# An antibody Fv against MlaB

The target is MlaB from Candidatus Erwinia haradaeae, a protein of the Mla intermembrane phospholipid transport system. The sequence used may cover only one domain.

Target sequence: MSTHLHWEVQKGHLYLRGELTYETLQPLWLQHKKVMQYVDHINLAKLTRVDTGGLALLIHLQAMAIRHGKSLYFSGITKKLHTLITLYHLQNIIKGTP

Starting Fv: VH: QVQLQESGPGLVKPSETLSLTCTVSGGSIRSIGWSWIRQPPGKGLEWIGYILLYVMTFYNPSLKSRVTISVDTSKKQFSLKLSSVTAADTAVYYCARIPVPGSSWAFDIWGQGTMVTVSS VL: QSALTQPASVSGSPGQSITISCTGTSSDVGFKMSFSWYQQHPGKAPKFMIYDDSKRASGVSNRFSGSKSGNTASLTISGLQAEDEADYYCSSPLDDDTLAFGGGTKLTVL

Predicted complex (target, then binder):
């Protein structure tokens, strides 16, 4: 069982570190509605690996935010994640900076 | 000019599994989502579920226990399996694309539909 | 019973404008529905018309317009033509995980 994803929430910011992948995302997924209740920013700078499963989670979190009248900002977007975002034409959904 | 085409058996026996495939042609299978929708004869559209980026699935709660949606990117296909069918599952089944742009999870491209009858 | 309510039918004469409503109900404070609209002629697949409440799909006539007030979406067809006779469906997310269609409205052009 992979447990290589860690997160922490401080002052409306969700900090992710380690791997955000299909194999690692489930602990966050099980808690995501509570975790995201007051979050408007996701910091990705300490992610060491991301795949399409991780990207799918981020898209879903953004959709949830929009449906509740807010929008998430993403910071620390790695080059690999940026490549995935571009490949799927998701720049208008995953809005943020490196 | 992306085109979608449903295929599969038109007749399925009660208690068996309905299995359909949607083939994507004329463009990229790269999109945020792919969905199945059905329409019983003379009735309205019912959303079955979608798959997000080939991995994350979301299903109509009334069907969730019986439905599986999956993707084969190498064949440009995505599939529906609906288990334990009854006559109530008789419908035209559509596959549809959820496009990349925008925040709307609308269905911009539809297949032509395939009729599936559940009968002894 | 659909979670998105549409009138069963509407009718109009050629050249008139008509409006089809779609009303959702939600107990979640702050949940924002985002509506899309589809046209379906008999025996045909639905055609994508409107998304994000008011944006027209590519190639759709500006005779078709969408709007939203609260949880009620409206599709307005101006300059009604015989080929507009069809069934019309709205769609929206109902919650974080679920999408739905309205029950459909049959438009008759007299």
């Amino acid at each position: 069982m992979s447990t290589h994803l860690h997160w922490e929430v401080q002052k409306g910011h969700l900090y992710l570190r380690g791997e955000l992948t299909y194999e690692t995302l489930q602990p966050l997924w099980l808690q995501h509605k509570k975790v995201m209740q007051y979050v408007d920013h996701i910091n990705l700078a300490k992610l060491t690996r991301v795949d399409t499963g991780g990207l799918a989670l981020l898209i879903h979190l953004q959709a949830m935010a929009i449906r509740h009248g807010k929008s998430l900002y993403f910071s620390g977007i790695t080059k690999k994640l940026h490549t995935l975002i571009t490949l799927y034409h998701l720049q208008n959904i995953i809005k943020g900076t490196p | 000019q992306v085109q979608l085409q449903e295929s599969g058996p038109g007749l399925v026996k009660p208690s068996e599994t309905l299995s359909l495939t949607c083939t994507v042609s004329g463009g990229s299978i790269r999109s945020i989502g792919w969905s199945w929708i059905r329409q019983p004869p003379g009735k309205g559209l019912e959303w079955i579920g979608y798959i997000l980026l080939y991995v994350m699935t979301f299903y109509n709660p009334s069907l969730k226990s019986r439905v599986t949606i999956s993707v084969d990117t190498s064949k440009k296909q995505f599939s529906l399996k609906l288990s334990s069918v009854t006559a109530a599952d008789t419908a035209v089944y559509y596959c549809a694309r959820i496009p990349v742009p925008g925040s709307s999870w609308a269905f911009d491209i539809w297949g032509q539909g395939t009729m599936v009858t559940v009968s002894s | 019973q659909s979670a998105l309510t549409q009138p069963a039918s509407v009718s109009g004469s050629p050249g008139q404008s008509i409006t089809i409503s779609c009303t959702g109900t939600s107990s979640d404070v702050g949940f924002k529905m985002s509506f899309s609209w589809y046209q379906q002629h008999p025996g045909k697949a639905p055609k994508f018309m409107i998304y994000d409440d008011s944006k027209r799909a590519s190639g759709v006539s500006n005779r078709f317009s969408g709007s939203k007030s609260g949880n009620t979406a409206s599709l307005t067809i101006s300059g009604l033509q015989a080929e507009d006779e069809a069934d019309y469906y709205c769609s929206s997310p109902l919650d974080d995980d679920t999408l739905a269609f309205g029950g459909g409205t049959k438009l008759t052009v007299l």

The site was mostly helical. It included a largely hydrophobic surface around Leu55, Ala56, Ile59 and Tyr88, a neighbouring stretch with Trp29 and Lys33, and a polar helix end at Arg67 and His68. Binder residues here carry VH or VL, and the rest belong to the target. Numbering is sequential along each chain and follows no antibody scheme.

All structures and outcomes were computed, with a model's assessment of the interface judging each step in place of an experiment. Each step was compared with the parent, meaning the best design up to that point.

## Around Trp29 and Arg67

Step 1 made the swap VH Phe58→His in CDR-H2, and predicted binding was weaker. The phenylalanine had rested against Trp29 and His60, whereas the histidine reached only Trp29. A smaller, more polar ring probably covered this aromatic pair less well.

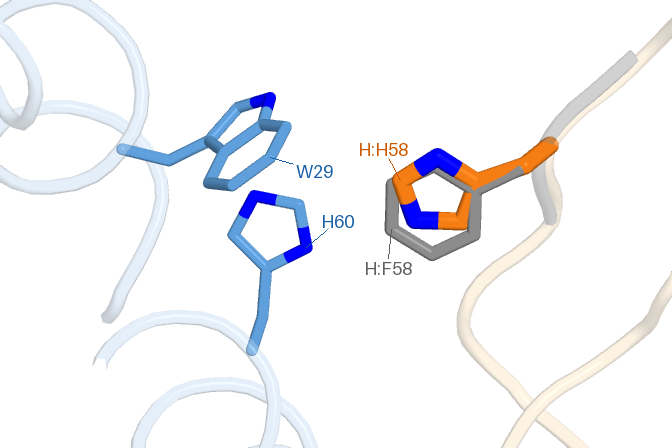
VH Phe58→His beside Trp29 and His60, with the old side chain in gray, the new one in orange and target residues in blue. Each close-up shows one of several predicted models, with close polar atoms joined by dashes; the text follows the consensus of the predictions, so the two can differ.

Step 2 tried VL Leu99→Tyr in CDR-L3, with a negative predicted effect. The leucine had only grazed Arg67, and the tyrosine made no lasting contact, although VL Lys32 now leaned on Arg67. These small changes did not explain the decline.

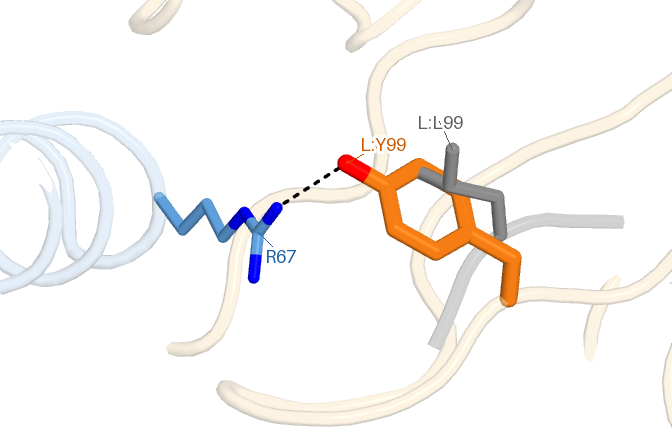
VL Leu99→Tyr, shown with Arg67.

Step 3 combined VH Ser31→Gln, VH Met56→Phe and VH Val100→Phe, one in each VH loop. Predicted binding was about the same, so the parent stayed. VH Phe56 kept the methionine's contacts with Trp29, Ala56 and Leu57 and added Leu25. VH Phe100 settled against Ile93, which the valine had only brushed, while VH position 31 stayed off the target. The added hydrophobic contact brought no net gain.

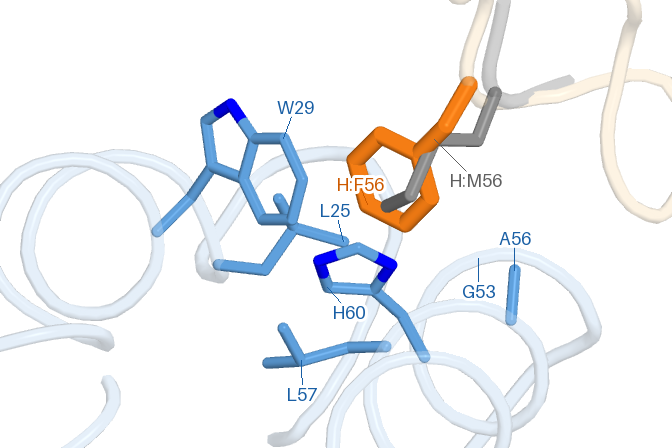
VH Met56→Phe among Leu25, Trp29, Ala56, Leu57 and His60.

Step 4, VL Asp96→Asn in CDR-L3, left predicted binding essentially unchanged and was not kept. The aspartate had touched Met64 and formed hydrogen bonds with Arg67 and His68, while the asparagine merely skimmed Lys33. Other residues may have compensated, since VL Asp28 gained a hydrogen bond to His68 and VL Asp95 gained one involving backbone with Lys33.

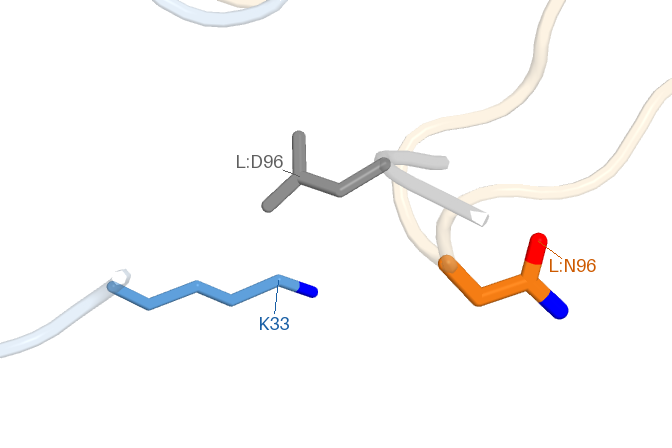
VL Asp96→Asn near Lys33, with the old binder overlaid on the new pose.

## CDR-H3 and the VL loops

Step 5 introduced VH Pro101→Glu in CDR-H3. The design was predicted to bind better and became the parent. The proline had made no stable contact, and the glutamate only just reached Ile93, so direct contacts offered little explanation. Removing proline's backbone constraint may have let the loop sit more comfortably.

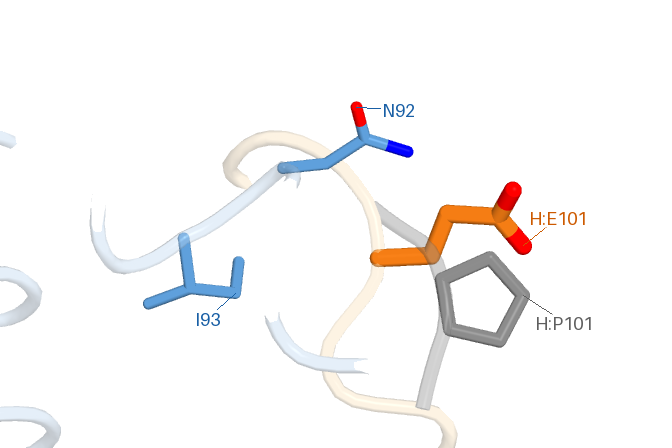
VH Pro101→Glu, shown with Asn92 and Ile93.

In step 6, VL Pro93→Asn in CDR-L3 made no appreciable difference to predicted binding and was set aside. Both residues lay against Arg67. VL Asp96 traded a backbone hydrogen bond with that arginine for a salt bridge, and VH Leu52 lost touch with Ile59.

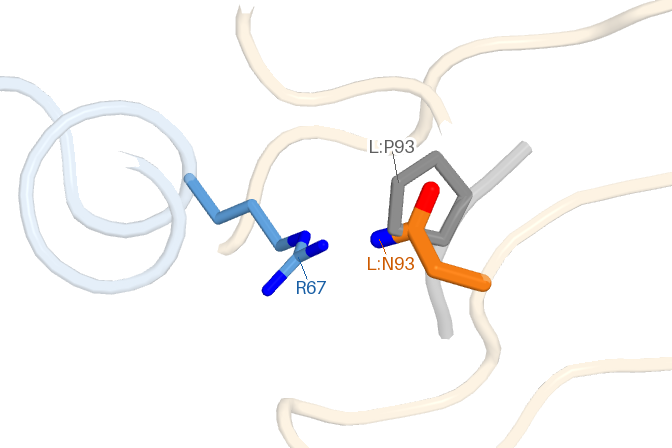
VL Pro93→Asn next to Arg67.

Step 7 brought together VH Arg30→Lys, VH Ser103→Asn and VL Lys32→Pro, and predicted binding was much weaker. VH Arg30 had lain across Leu87 and Tyr88, but its replacement only brushed His89. VH position 103 touched Ile66 either way. VL Pro32 contacted Arg67 and His68 but lacked the lysine's backbone-to-backbone hydrogen bond with Arg67, and VL Phe31 also lost Arg67. Proline has no amide hydrogen and restricts a loop, which could explain this, though no single swap was isolated.

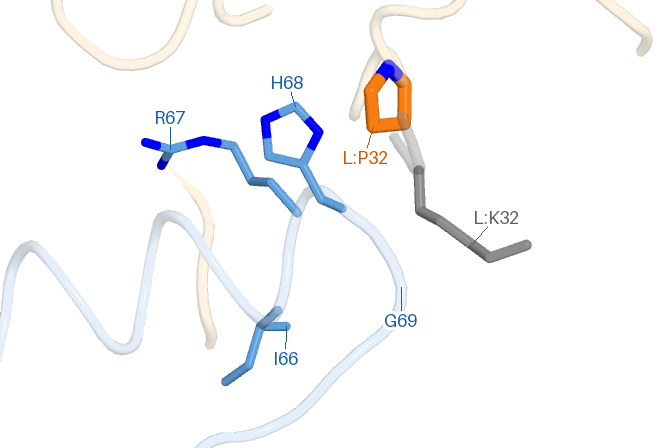
VL Lys32→Pro beside Ile66, Arg67, His68 and Gly69.

Step 8 made VH Leu53→Tyr, VL Gly30→Trp and VL Asp96→Leu. This design was predicted to bind far worse, and the model could not place it reliably. In the parent, VH Leu53 of CDR-H2 had nestled among Leu55, Ala56 and Tyr88, VL Gly30 had sat at the edge of Arg67 and His68, and VL Asp96 had hydrogen-bonded to both. Crowding by either new ring was plausible, but the swaps could not be separated.

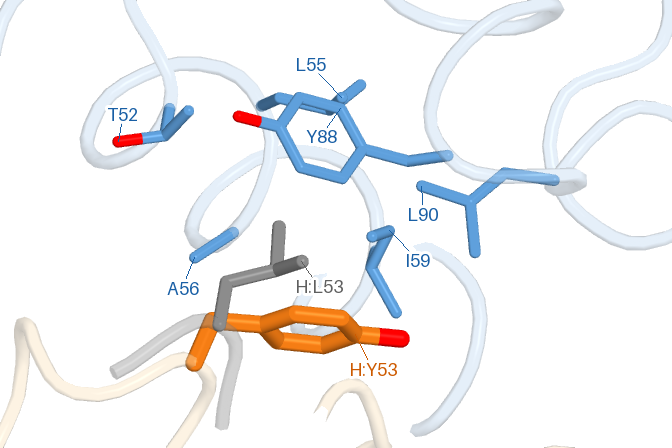
VH Leu53→Tyr, drawn with Thr52, Leu55, Ala56, Ile59, Tyr88 and Leu90.

Step 9 combined VH Ile32→Leu, VL Ser34→Tyr and VL Asp96→Asn. Predicted binding was stronger, and all three were carried forward. In CDR-L1, VL Ser34 had been out of contact, whereas the tyrosine lay against Ile66 and Arg67 and hydrogen-bonded to the Ile66 backbone. VH Leu32 exchanged a firm Leu90 contact for light ones with Ile59, Leu90 and Ile93. VL Asn96 left the target, and VL Asp28 again took up His68. The tyrosine, with its reach and hydroxyl, was an attractive explanation, but it was never tested alone.

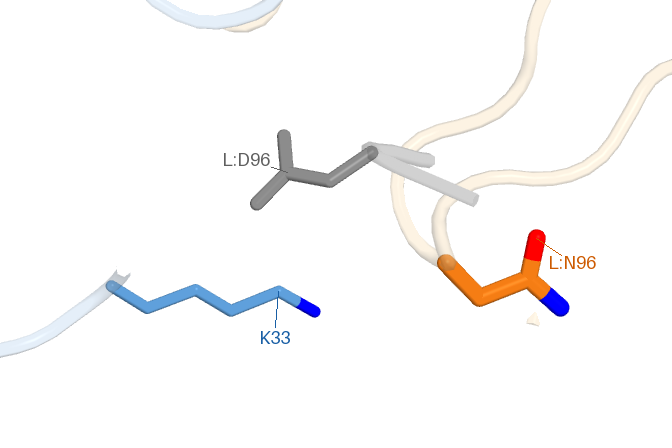
VL Asp96→Asn and Lys33, with the old binder superposed on the new pose.

Step 10 rewrote CDR-L1 with VL Gly30→Arg, VL Phe31→Arg and VL Lys32→Tyr. The predicted effect was strongly negative, and no dependable pose emerged. The original stretch had wrapped the helix end, with VL Phe31 against Arg67 and His68 and VL Lys32 bonded to the Arg67 backbone. Placing arginines opposite Arg67 may have caused repulsion, and losing the ring at VL position 31 may have added to it.

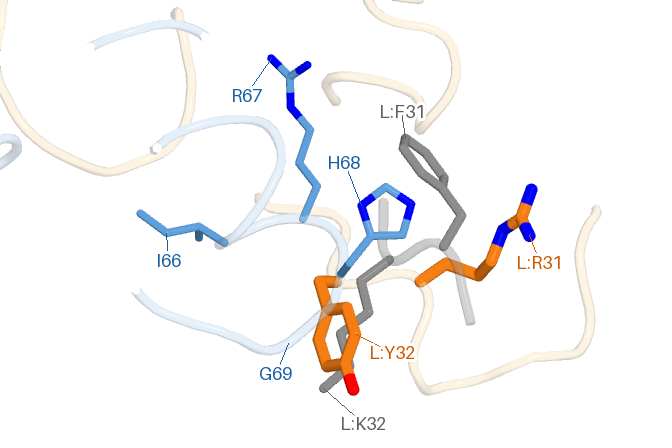
VL Lys32→Tyr and VL Phe31→Arg, drawn with Ile66, Arg67, His68 and Gly69.

## CDR-H2 and the surface around Ala56

Step 11 was VH Tyr54→Gly. The predicted effect was positive, and this design became the parent. The tyrosine had touched Tyr88, while the glycine made no persistent contact, so the contacts alone did not account for the gain. Less bulk or a freer backbone may have helped the neighbouring residues seat themselves.

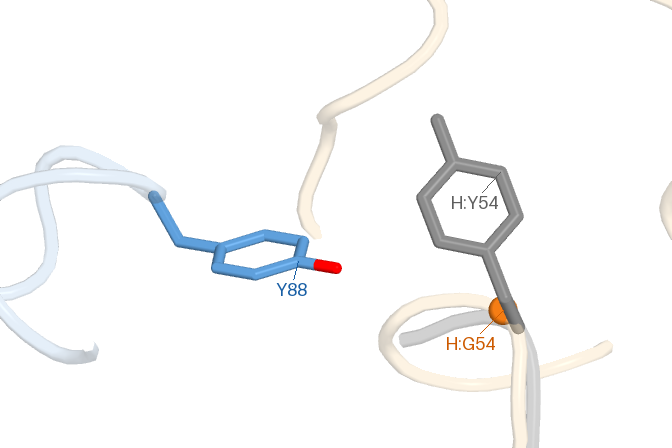
VH Tyr54→Gly beside Tyr88.

Step 12 made VH Leu52→Ile, VH Leu53→Phe and VH Met56→Leu, and predicted binding fell sharply. VH Leu52 had contacted Ala56 and Ile59, but the isoleucine scarcely reached Ala56. VH Leu56 kept Ala56 and gained Trp29 while giving up Leu25 and Leu57. VH Phe53 retained the leucine's partners and added Ile59, yet VH Arg30 lost Tyr88. All three swaps stayed hydrophobic, suggesting that shape mattered here.

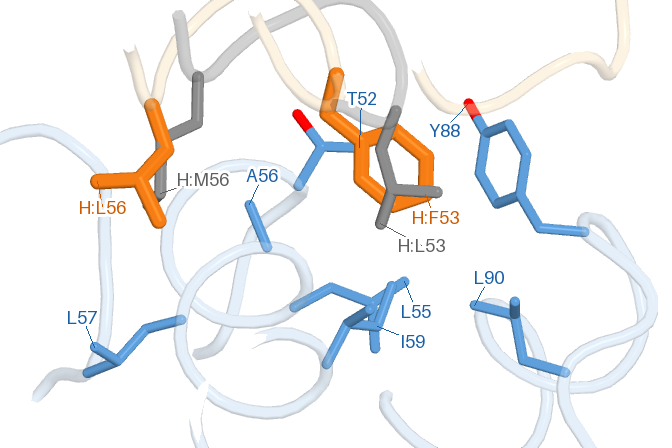
VH Leu53→Phe and VH Met56→Leu against Thr52, Leu55, Ala56, Leu57, Ile59, Tyr88 and Leu90.

Step 13 combined VH Leu53→Thr, VH Phe58→Ile and VL Phe31→Leu. Predicted binding was far weaker, and the pose was too uncertain to read new contacts from. The parent's VH Leu53 had touched Thr52, Leu55, Ala56, Tyr88 and Leu90, while VH Phe58 had covered Trp29 and His60, and VL Phe31 had covered Arg67 and His68. Shrinking all three probably removed too much packing surface.

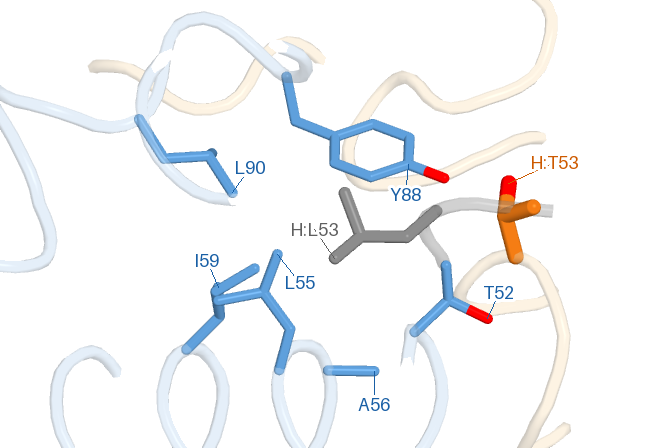
VH Leu53→Thr, shown with Thr52, Leu55, Ala56, Ile59, Tyr88 and Leu90.

Step 14 tested VH Leu53→Phe alone, and this too was predicted to bind much worse. The ring gained Ile59 and lost Leu90, while VH Arg30 came away from Leu87 and Tyr88. New contacts elsewhere, including VH Trp105 with His60, did not make up for it. This swap could by itself account for the decline in step 12. The likely reading was a pocket fitted to leucine, where a rigid ring displaced neighbouring contacts.

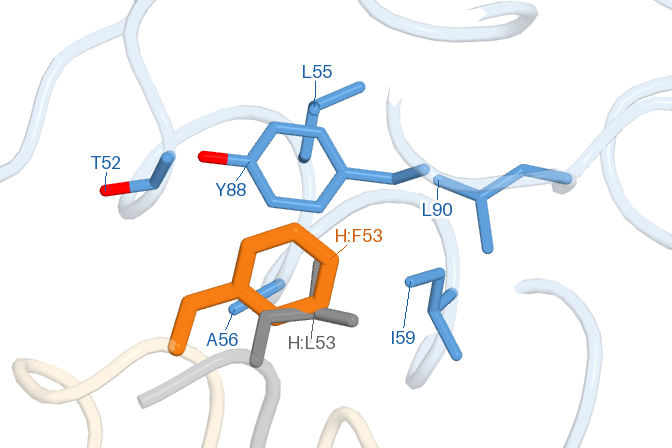
VH Leu53→Phe among Thr52, Leu55, Ala56, Ile59, Tyr88 and Leu90.

## The helix end at Arg67 and His68

In step 15, VL Phe31→Tyr had a neutral predicted effect, and the phenylalanine stayed. Both rings lay against Arg67 and His68, so the added hydroxyl appeared to be tolerated without contributing much.

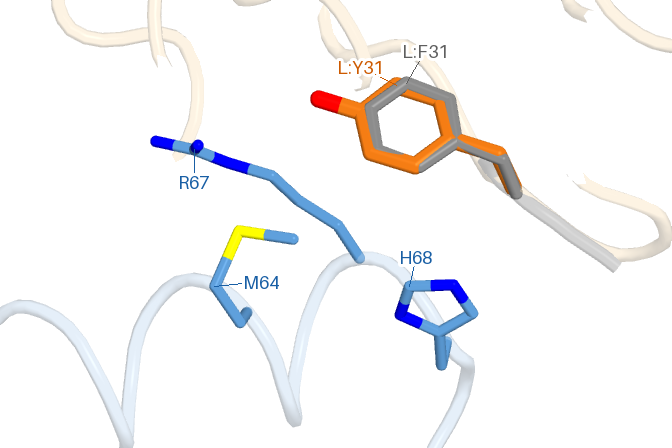
VL Phe31→Tyr next to Met64, Arg67 and His68.

Step 16 made VH Val55→Ala, VL Asp28→His and VL Asp95→Leu, and the design was predicted to bind worse. VH Ala55 still touched Thr52, though VH Leu53 no longer did. VL His28 lost the aspartate's hydrogen bond to His68. VL Leu95, like the aspartate before it, only grazed Lys33, adding faint contacts with Met64 and His68. Removing acidic groups near a basic surface may have contributed, but the swaps were not tested separately.

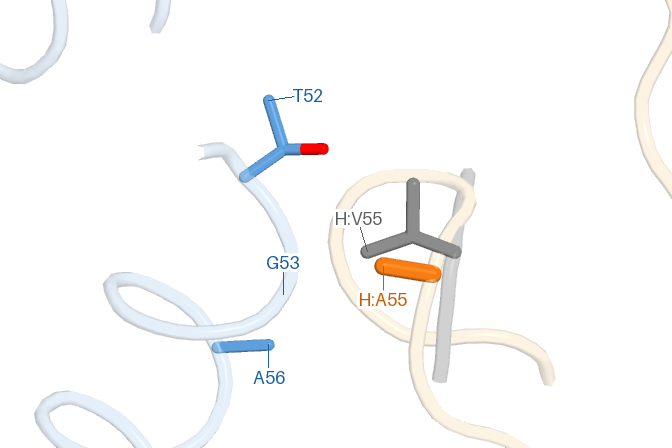
VH Val55→Ala near Thr52, Gly53 and Ala56.

Step 17 reversed a charge with VL Lys32→Asp. Predicted binding held about level, and the parent was retained. The backbone-to-backbone hydrogen bond with Arg67 survived, and the residue leaned on Arg67 instead of Gly69. VL Tyr34 lost its hydrogen bond to Ile66, while VL Asp97 gained contact with Trp29. The backbone at VL position 32 seemed to matter more than its charge.

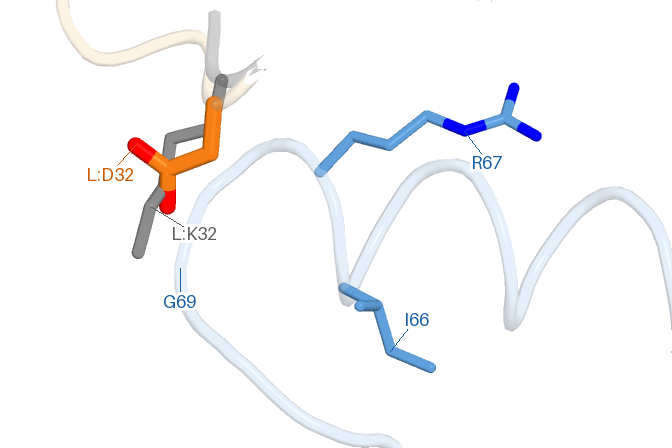
VL Lys32→Asp beside Ile66, Arg67 and Gly69.

Step 18, VL Pro93→Val, produced no clear change in predicted binding and was not adopted. Valine rested against Arg67 as proline had, although VL Asp97 lost its hydrogen bond to His60. Together with step 6, this suggested that the position accepted various compact side chains.

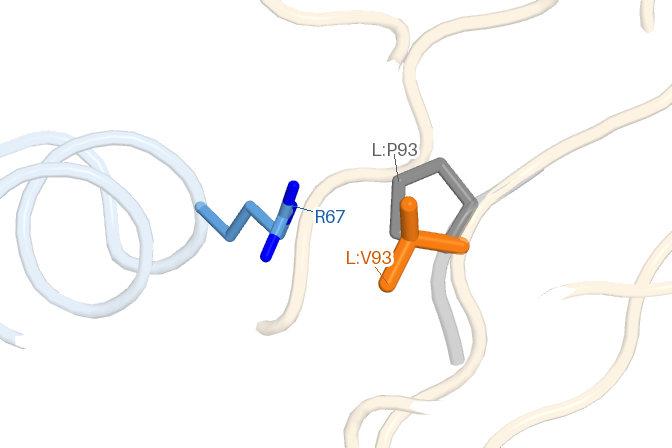
VL Pro93→Val next to Arg67.

## The resulting design

The best design overall came from step 11. It carried VH Ile32→Leu, VH Tyr54→Gly, VH Pro101→Glu, VL Ser34→Tyr and VL Asp96→Asn. It was predicted to bind far better than the starting Fv, and its interface was modelled with confidence.

Final Fv: VH: QVQLQESGPGLVKPSETLSLTCTVSGGSIRSLGWSWIRQPPGKGLEWIGYILLGVMTFYNPSLKSRVTISVDTSKKQFSLKLSSVTAADTAVYYCARIPVEGSSWAFDIWGQGTMVTVSS VL: QSALTQPASVSGSPGQSITISCTGTSSDVGFKMYFSWYQQHPGKAPKFMIYDDSKRASGVSNRFSGSKSGNTASLTISGLQAEDEADYYCSSPLDNDTLAFGGGTKLTVL

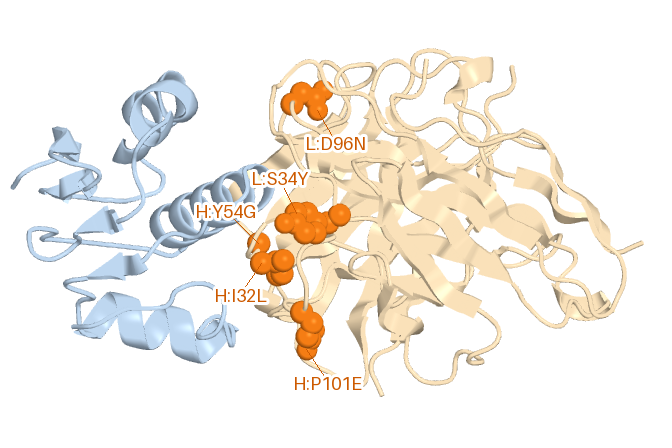
The whole final complex, with the target in pale blue, the binder in pale orange and side chains that differ from the start as orange spheres.

## What MlaB wants from a binder

On the hydrophobic surface, the predictions favored a close fit from CDR-H2. The clearest preference was for VH Leu53 among Thr52, Leu55, Ala56, Tyr88 and Leu90. Around it, VH Leu52 covered Ala56 and Ile59, VH Met56 reached Leu25 and Leu57, and VH Arg30 lay across Leu87 and Tyr88. Phenylalanine was preferred to histidine at VH position 58, against Trp29 and His60. VH Gly54 and VH Glu101 each improved predicted binding with little or no direct contact.

At the helix end, the favored designs had an aromatic ring at VL position 31, a backbone hydrogen bond from VL position 32 to Arg67, and VL Tyr34 against Ile66 and Arg67. VL Asp28 supplied a hydrogen bond to His68. VL position 93 was permissive, and VL position 96 accepted aspartate or asparagine.

The predictions argued most clearly against phenylalanine at VH position 53, and also against tyrosine at VL position 99. On the weaker evidence of combined swaps, they discouraged other replacements for VH Leu53, proline at VL position 32, arginines facing Arg67, and removing the acidic residues near Lys33 and His68.